# Nanobody design against a Hungatella PTS subunit IIB

The target is subunit IIB of a lactose/cellobiose-specific PTS transporter from Hungatella, and the binder is a nanobody of 124 residues.

Target sequence: MRILCVCGTGQGSSLILKMSVQDILKRKGYQADLEHTDASCACSDRCDFIITSKEIADSITNPRARVVCITNYINKSIIEKEIDEVLTALKKEQG

Starting nanobody: EVQLVESGGGVVQPGGSLRLSCAASGFTISDFFMLWYRQAAGIERELIASIFEDGTTQYVDSVKGRFTISRDNSENTMYLQMNSLRAEDTGLYYCAALRDYGYTSSDHDAGFYWGQGTLVTVSS

A model of the two together, with the target as the first chain:
């Protein structure tokens, strides 16, 4: 499963989001192909999920990815709740 | 050369306030994703607040509503205003700067710059 963490063009926040998501997955015992990029690159990536803010999500057209919106890049308790769809998919894949 | 220098730490009573400063040199802080971390004894460093390049701020639950991150671009300095301090806020506070290289997406090339830390002690 490939998961892409996305921030605005030229911003560093996608790396911090990737780290937050990685910590959540590690705590739950899941593994994924987890990467980060900006919005300009996200439209063409062949990934299963894109995690980003609502504002950025509206600018992304990626026909193969499910876009999952979050409201905070650093608050892992909020992120975990908001990415429940991703966690559910990982549970089905990895048990 | 890049430097981050924290100041403003000290000893304060519960319910008190402190303002931490992070003076940056060698780069322009508005070009970077800027962060505050804290480290209590025996615990890994915890990210607590961030200010994005565009000025947007985000907080973890344990500090939201009590701490305020801000910056003054003319002084190239980031701040953390800490109010309603509690004993569990005791720790070493670090500022950090992160630059993401976008499409290269190489974590091994991502640069973190760190300050030396400033100690905050909340005790009665």
């Amino acid at each position: 499963m490939r998961i892409l963490c996305v921030c605005g063009t030229g911003q560093g926040s996608s790396l911090i989001l990737k780290m937050s998501v990685q910590d959540i997955l590690k705590r739950k015992g899941y593994q994924a192909d987890l990467e980060h990029t900006d919005a300009s690159c996200a439209c063409s990536d062949r990934c299963d999920f894109i995690i980003t803010s609502k504002e950025i999500a509206d600018s992304i057209t990626n026909p193969r990815a499910r876009v999952v919106c979050i409201t905070n890049y650093i608050n892992k308790s909020i992120i975990e709740k908001e990415i429940d769809e991703v966690l559910t998919a990982l549970k089905k894949e990895q048990g | 050369e890049v430097q981050l220098v924290e100041s403003g730490g000290g000893v304060v009573q519960p319910g008190g306030s402190l303002r931490l400063s992070c003076a940056a040199s060698g780069f322009t802080i508005s070009d970077f994703f800027m962060l505050w971390y804290r480290q209590a004894a025996g615990i890994e460093r915890e990210l607590i607040a961030s200010i994005f390049e565009d000025g947007t701020t985000q907080y973890v639950d344990s500090v939201k509503g009590r701490f305020t991150i801000s910056r003054d671009n003319s002084e190239n300095t980031m701040y953390l205003q800490m109010n309603s301090l509690r004993a569990e806020d005791t720790g070493l506070y670090y500022c950090a700067a992160l630059r993401d290289y976008g499409y290269t997406s190489s974590d091994h090339d991502a640069g973190f710059y760190w300050g030396q830390g400033t100690l905050v002690t909340v005790s009665s």

The site takes in the target's Gly10 to Gly12 loop, the helix that follows (Ser13, Leu15, Ile16, Met19), a strand bearing His36, and the stretch from Thr71 to Ser77. At the start, the nanobody's CDR1 and CDR3 gather around target Ile16, while CDR2 and nearby framework residues surround target Ile74. Numbering runs sequentially along each chain and follows no antibody scheme. All structures and binding effects are model predictions, so experiments could show something different.

Trial 1. E53Q+Y59F, both in CDR2, makes the nanobody far more likely to bind, by the model. Glu53 rests against target Gln11 and hydrogen bonds to the backbone of Gly12. Gln53 keeps that packing but bonds to the target backbone at Gly10 and Gln11, perhaps because an amide can donate hydrogen bonds as well as accept them. The backbone bond from binder position 59 moves from target Asn72 to Asn75. The substitutions share the credit and are carried forward as the best design so far.

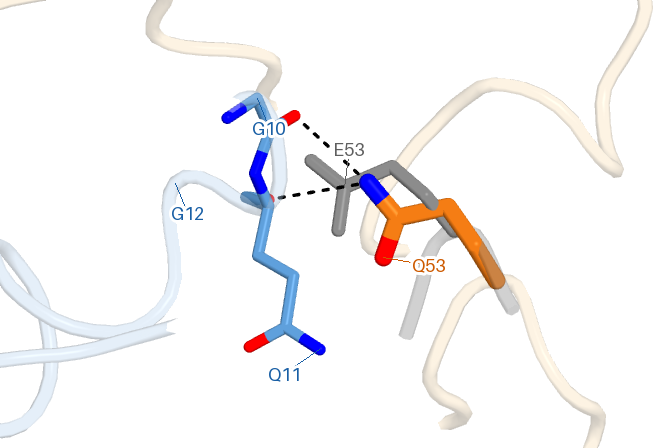
E53Q beside target Gly10, Gln11 and Gly12, with the old side chain in gray, the new one in orange and target residues in blue. In every panel, a dashed line is a polar contact in that particular model; some don't hold up in repeat predictions, and the text doesn't count them.

Trial 2. F59T+Y103E is predicted to be less likely to bind than the best design so far and is dropped. Thr59 bonds through its backbone to target Asn72 in place of Asn75. In CDR3, Tyr103 lies against target His36 and Thr37, whereas Glu103 finds no lasting partner. Uncovering that strand may account for part of the decline.

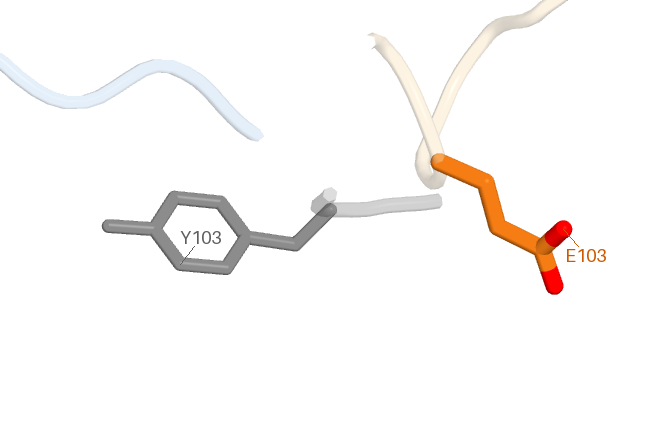
Y103E, with the old binder laid onto the new pose and no target residue near enough to draw.

Trial 3. L98T+R99Q+D100L, all in CDR3, leaves the modelled chance of binding about the same and is not kept. Leu98 reaches target Gly12, Leu15 and Ile16, while the smaller Thr98 meets only Gly12, which binder Phe33 now touches too. Positions 99 and 100 only graze the target before and after, which may explain their tolerance here.

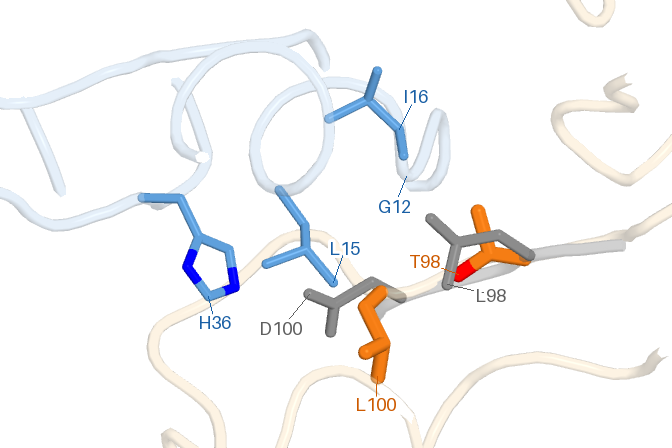
L98T and D100L with target Gly12, Leu15, Ile16 and His36.

Trial 4. With F33L+S50T+F112Y, the model finds binding about as likely as before, and the best design so far stands. In CDR1, Leu33 keeps target Ser13 but gives up Ile16, and in CDR2, Thr50 sits against target Ile74 as serine does. Tyr112 only brushes target Leu15 and Ile16, where Phe112 packs. Binder Asp100 gains contact with target Gly12, though the contacts do not clearly explain why looser helix packing costs so little.

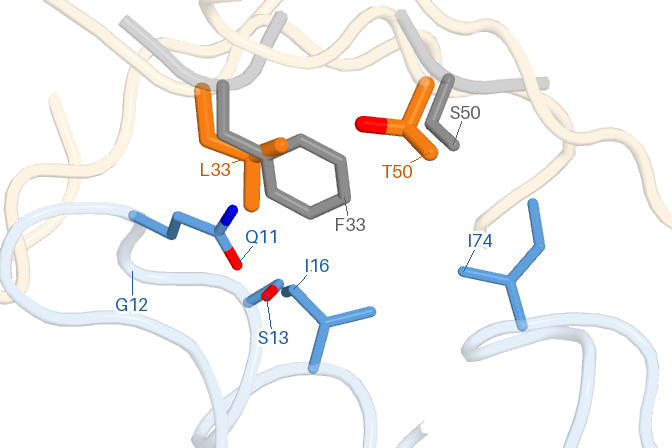
F33L and S50T with target Gln11, Gly12, Ser13, Ile16 and Ile74.

Trial 5. F59N+Y103D lowers the predicted likelihood of binding and is set aside. Asn59 preserves the backbone bond to target Asn75, but Asp103 touches target Cys41 instead of His36 and Thr37. As in trial 2, an aromatic ring gives way to a polar group at 59 and an acid at 103, so the effects of the two positions cannot be separated.

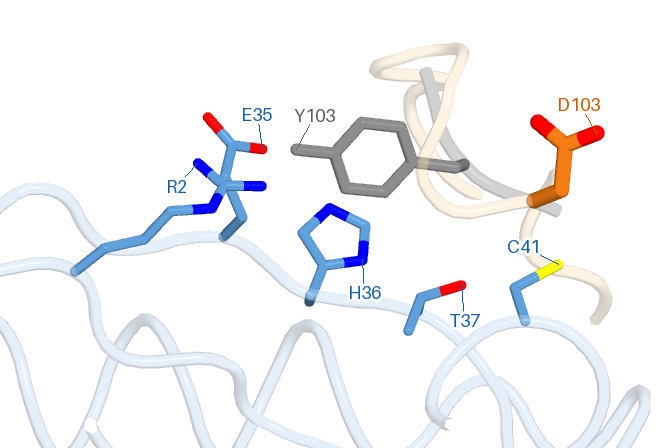
Y103D with target Arg2, Glu35, His36, Thr37 and Cys41.

Trial 6. F33L+F59T+R99V is far less likely to bind, by the model, and is discarded. Leu33 again lets go of target Ile16, Thr59 loses the backbone bond to target Asn75, and Val99 lacks arginine's faint contact with target Gly10. Binder Phe52 also parts from target Tyr73. Since F33L is tolerated in trial 4, disturbance of CDR2 or an accumulation of losses is the more plausible cause.

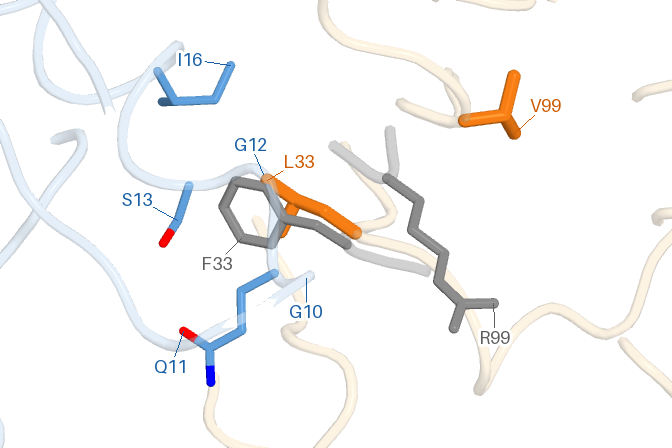
F33L and R99V with target Gly10 to Ser13 and Ile16.

Trial 7. L98V+Y103Q+A110M, all in CDR3, gives a design that the model rates more likely to bind. Val98 keeps target Gly12 while releasing Leu15 and Ile16, and Gln103 leaves target His36 and Thr37 for a glancing contact with Cys41. Where Ala110 has no steady partner, Met110 packs against target Gly12, Leu15 and His36, so its long, flexible, nonpolar side chain may cover much of the vacated surface. Binder Asp100 gains packing on target Gly10 as Gln53 loses its bond there. All three substitutions join the best design so far.

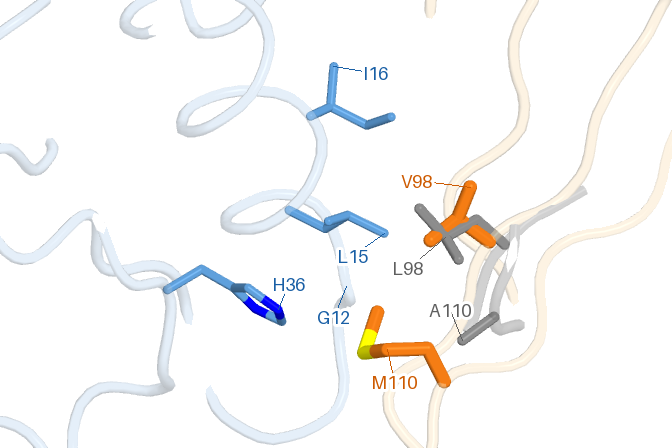
L98V and A110M with target Gly12, Leu15, Ile16 and His36.

Trial 8. After S50L+Q53T, binding is far less likely in the model, and neither is kept. Leu50 adds target Ile16 to its contact with Ile74, but Thr53 loses the packing and hydrogen bond at target Gln11. The nanobody shifts, separating its Gln58, Phe59 and Phe112 from target Thr71, Asn75 and Leu15, respectively. Leucine may wedge the surfaces apart, and threonine may be too short to reach the loop.

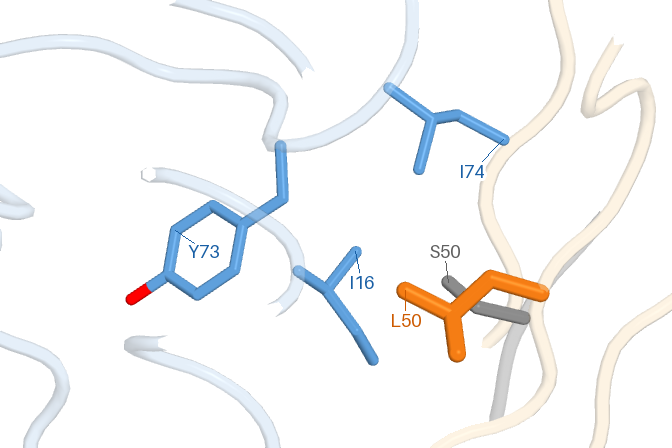
S50L with target Ile16, Tyr73 and Ile74.

Trial 9. L35Y+Q53D+V98L sharply reduces the predicted chance of binding and is dropped. The model cannot place this variant reliably, so its contacts are unknown. In the best design so far, Leu35, Gln53 and Val98 meet target Ile16, Gln11 and Gly12, respectively. Earlier designs accommodate Leu98, so suspicion falls more on the bulky Tyr35 or the short, charged Asp53.

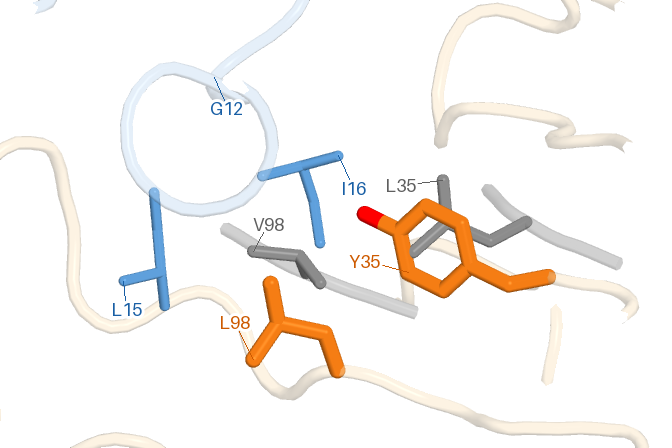
V98L and L35Y with target Gly12, Leu15 and Ile16.

Trial 10. Q53E+F59Y, which restores the starting CDR2, is far less likely to bind by the model and is not adopted. Glu53 touches target Gly10 but lacks glutamine's hold on Gln11, and Tyr59 loses the backbone bonds to target Asn72 and Asn75. Binder Asp100 also stops packing against target Gly10. This mirrors trial 1 with a different CDR3 and again supports Gln53 and Phe59 as a pair.

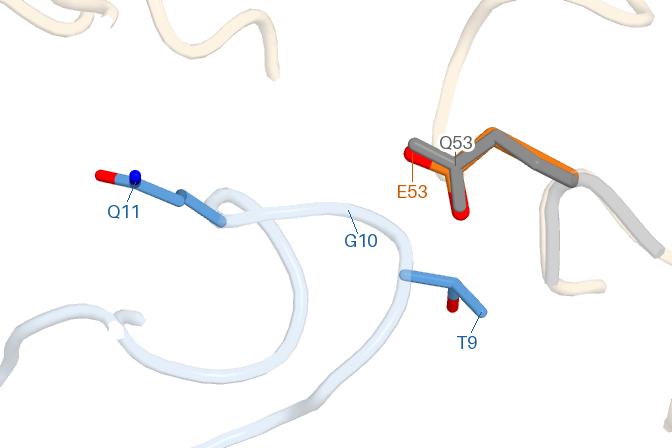
Q53E with target Thr9, Gly10 and Gln11.

Trial 11. For F33K+L35W+F52I, the model finds binding far less likely, and the variant is discarded. No dependable pose emerges. Phe33 and Leu35 ordinarily cover target Ile16, and Phe52 spans target Gln11, Ser13 and Tyr73. A charge beside nonpolar surface, a much larger ring at 35 and a shorter reach at 52 could each spoil that fit.

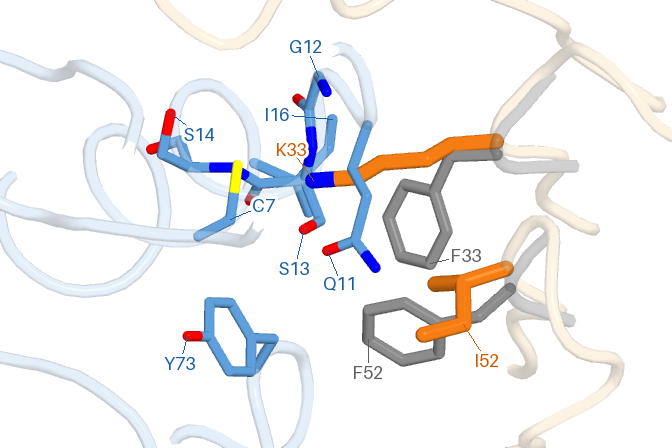
F33K and F52I, with the variant laid onto the earlier design's pose, near target Gln11, Ser13, Ile16 and Tyr73.

Trial 12. F52L+Q58H+D100S makes predicted binding far less likely and is set aside. The pose is too uncertain to read, so only the old contacts offer clues. Besides the Phe52 ring, the variant removes Gln58, which bonds to the target backbone at Thr71 and Tyr73 and packs against Asn72 and Ile74. It also replaces Asp100, which rests on target Gly10 and pairs with it backbone to backbone.

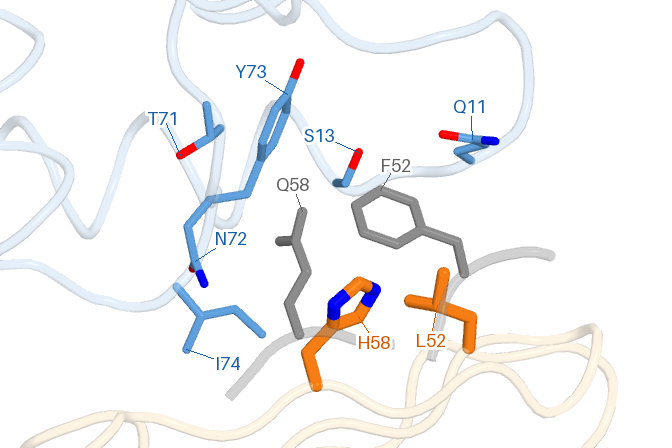
Q58H and F52L with target Gln11, Ser13 and Thr71 to Ile74.

Trial 13. D100Y+H108P, in CDR3, is less likely to bind according to the model and is not kept. Tyr100 packs against target Gly12 but gives up the backbone pairing with Gly10. His108 lies against target His36 and Thr37 in the best design so far, whereas Pro108 makes no lasting contact. Proline may also restrict the shape of the loop.

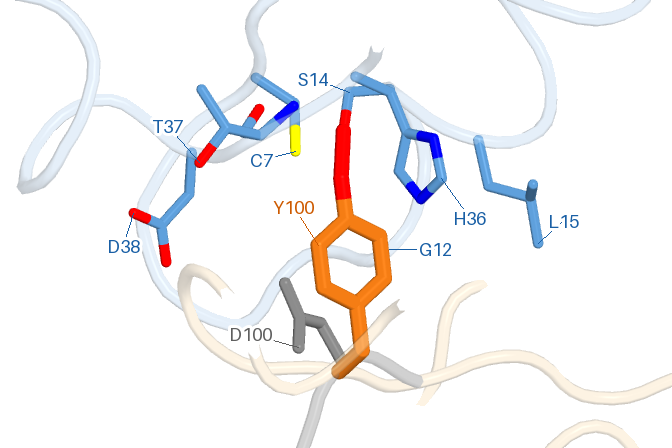
D100Y with target residues including Gly12, Leu15, His36 and Thr37.

Trial 14. With S50Y+Q58Y, the computed likelihood of binding falls steeply, and both are dropped. The model settles on no trustworthy pose. Ser50 and Gln58 both touch target Ile74, and there may be no room there for two large rings. Tyrosine also lacks the amide that suits Gln58 to the exposed target backbone.

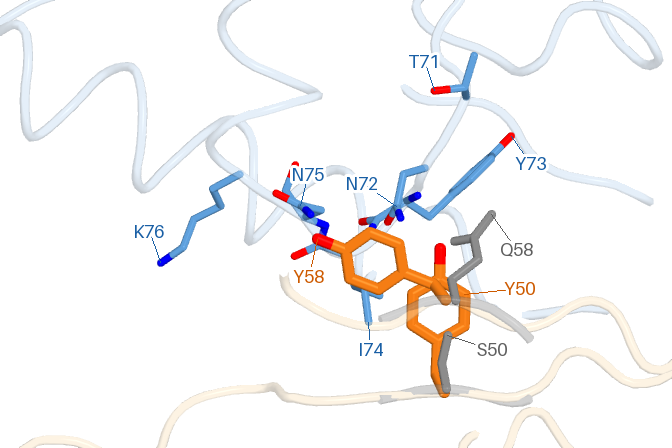
Q58Y and S50Y, with the variant laid onto the earlier design's pose, beside target Thr71 to Lys76.

Trial 15. F52L+H108S is rated far less likely to bind by the model and is discarded. Leu52 retains target Tyr73 but no longer reaches Gln11 or Ser13, and Ser108 loses target His36 and Thr37. Binder Gln53 regains its bond to target Gly10, while Gln58 loses its bond to target Thr71. Every variant lacking Phe52 fares poorly, which suggests that its ring usefully bridges the two target loops, although it is never changed alone.

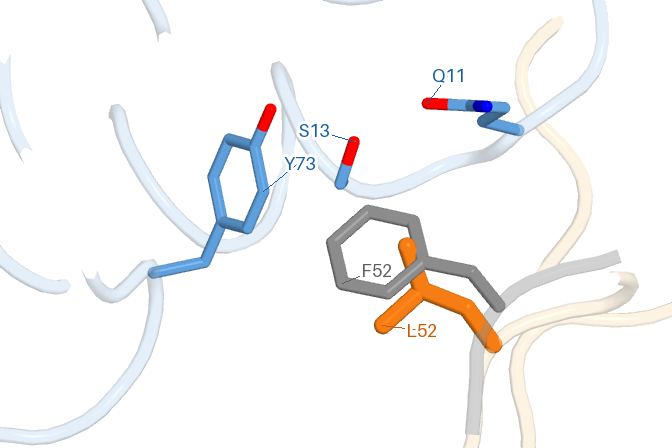
F52L with target Gln11, Ser13 and Tyr73.

Trial 16. D100Y+H108P+M110G leaves the nanobody far less likely to bind in the model and is not adopted. Tyr100 only skims the target's Gly10 loop, Pro108 is out of contact, and Gly110 trades methionine's packing for a faint touch on target Leu15. Binder Tyr101 picks up target Thr9, but Gln53 and Gln58 lose target Gln11 and Thr71, respectively. Only M110G distinguishes this variant from trial 13, so the larger decline points to Met110, which may also steady neighbouring contacts.

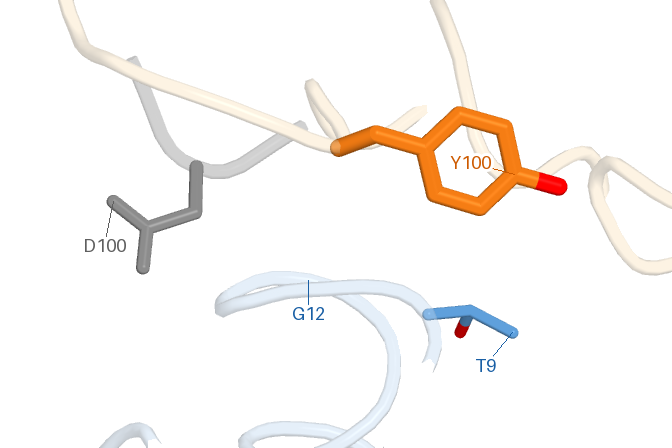
D100Y, with the old binder laid onto the new pose, beside target Thr9 and Gly12.

Trial 17. Q58E+F59Y+D100Y is less likely to bind, by the model, and the best design so far stands. Glu58 keeps the bond to the backbone of target Tyr73 but loses Thr71, plausibly because a carboxylate cannot donate a hydrogen bond. Tyr100 exchanges target Gly10 for Gly12 and His36. Tyr59 preserves the backbone bonds to target Asn72 and Asn75, so tyrosine there need not break them as it appears to in trial 10.

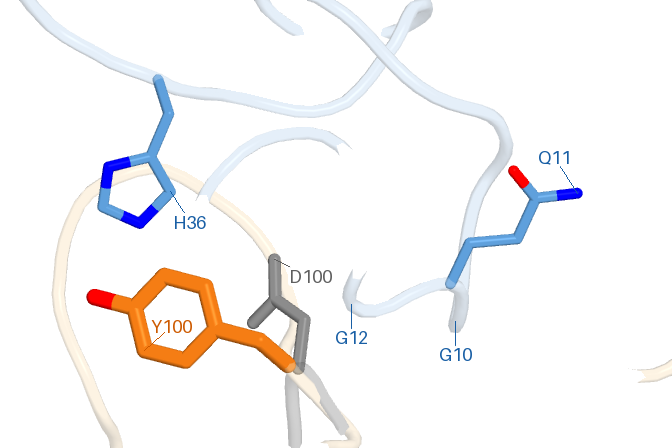
D100Y with target Gly10, Gln11, Gly12 and His36.

The best design overall comes from trial 7 and carries E53Q+Y59F+L98V+Y103Q+A110M. The model is confident of its interface and finds it far more likely to bind than the starting nanobody.

Final nanobody: EVQLVESGGGVVQPGGSLRLSCAASGFTISDFFMLWYRQAAGIERELIASIFQDGTTQFVDSVKGRFTISRDNSENTMYLQMNSLRAEDTGLYYCAAVRDYGQTSSDHDMGFYWGQGTLVTVSS

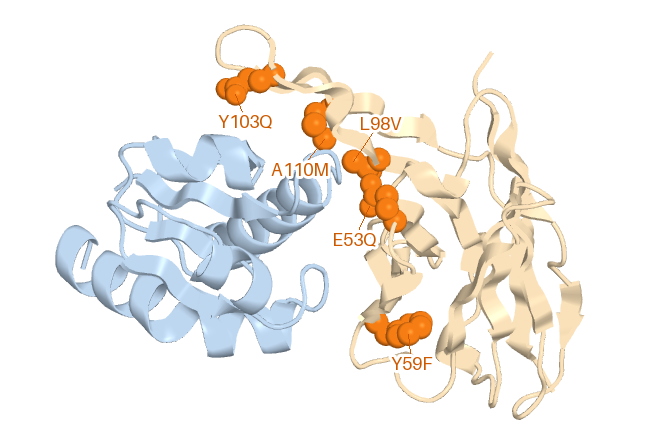
The final complex, with the target in pale blue, the binder in pale orange and side chains that differ from the start as orange spheres.

The predictions favor a binder that offers neutral amides to the backbone of this target's loops: Gln53 for target Gln11, and Gln58 for target Thr71 and Tyr73. They also favor an aromatic Phe52 between those loops, and Phe59 with its backbone bonded to target Asn72 and Asn75. Around target Ile74, a small serine or threonine at binder position 50 fits beside Leu47 and Val60, while binder Asp61 bonds to target Asn75 and Ser77. Those three framework residues are untested.

Over the target helix, the predictions favor nonpolar cover from Phe33, Leu35, Phe112 and the long Met110, with some latitude at 33, 98 and 112. Binder Asp100 against target Gly10, and binder His108 against target His36 and Thr37, complete the interface. The changes to avoid, by the model, are bulk at 35 or 50, a charge at 33, acidic or short side chains at 53, small polar ones at 59, and loss of Phe52, Gln58, Met110 or the contacts at 100 and 108. Because every trial combines substitutions, most of these preferences remain inferences, and Met110 has the most direct support.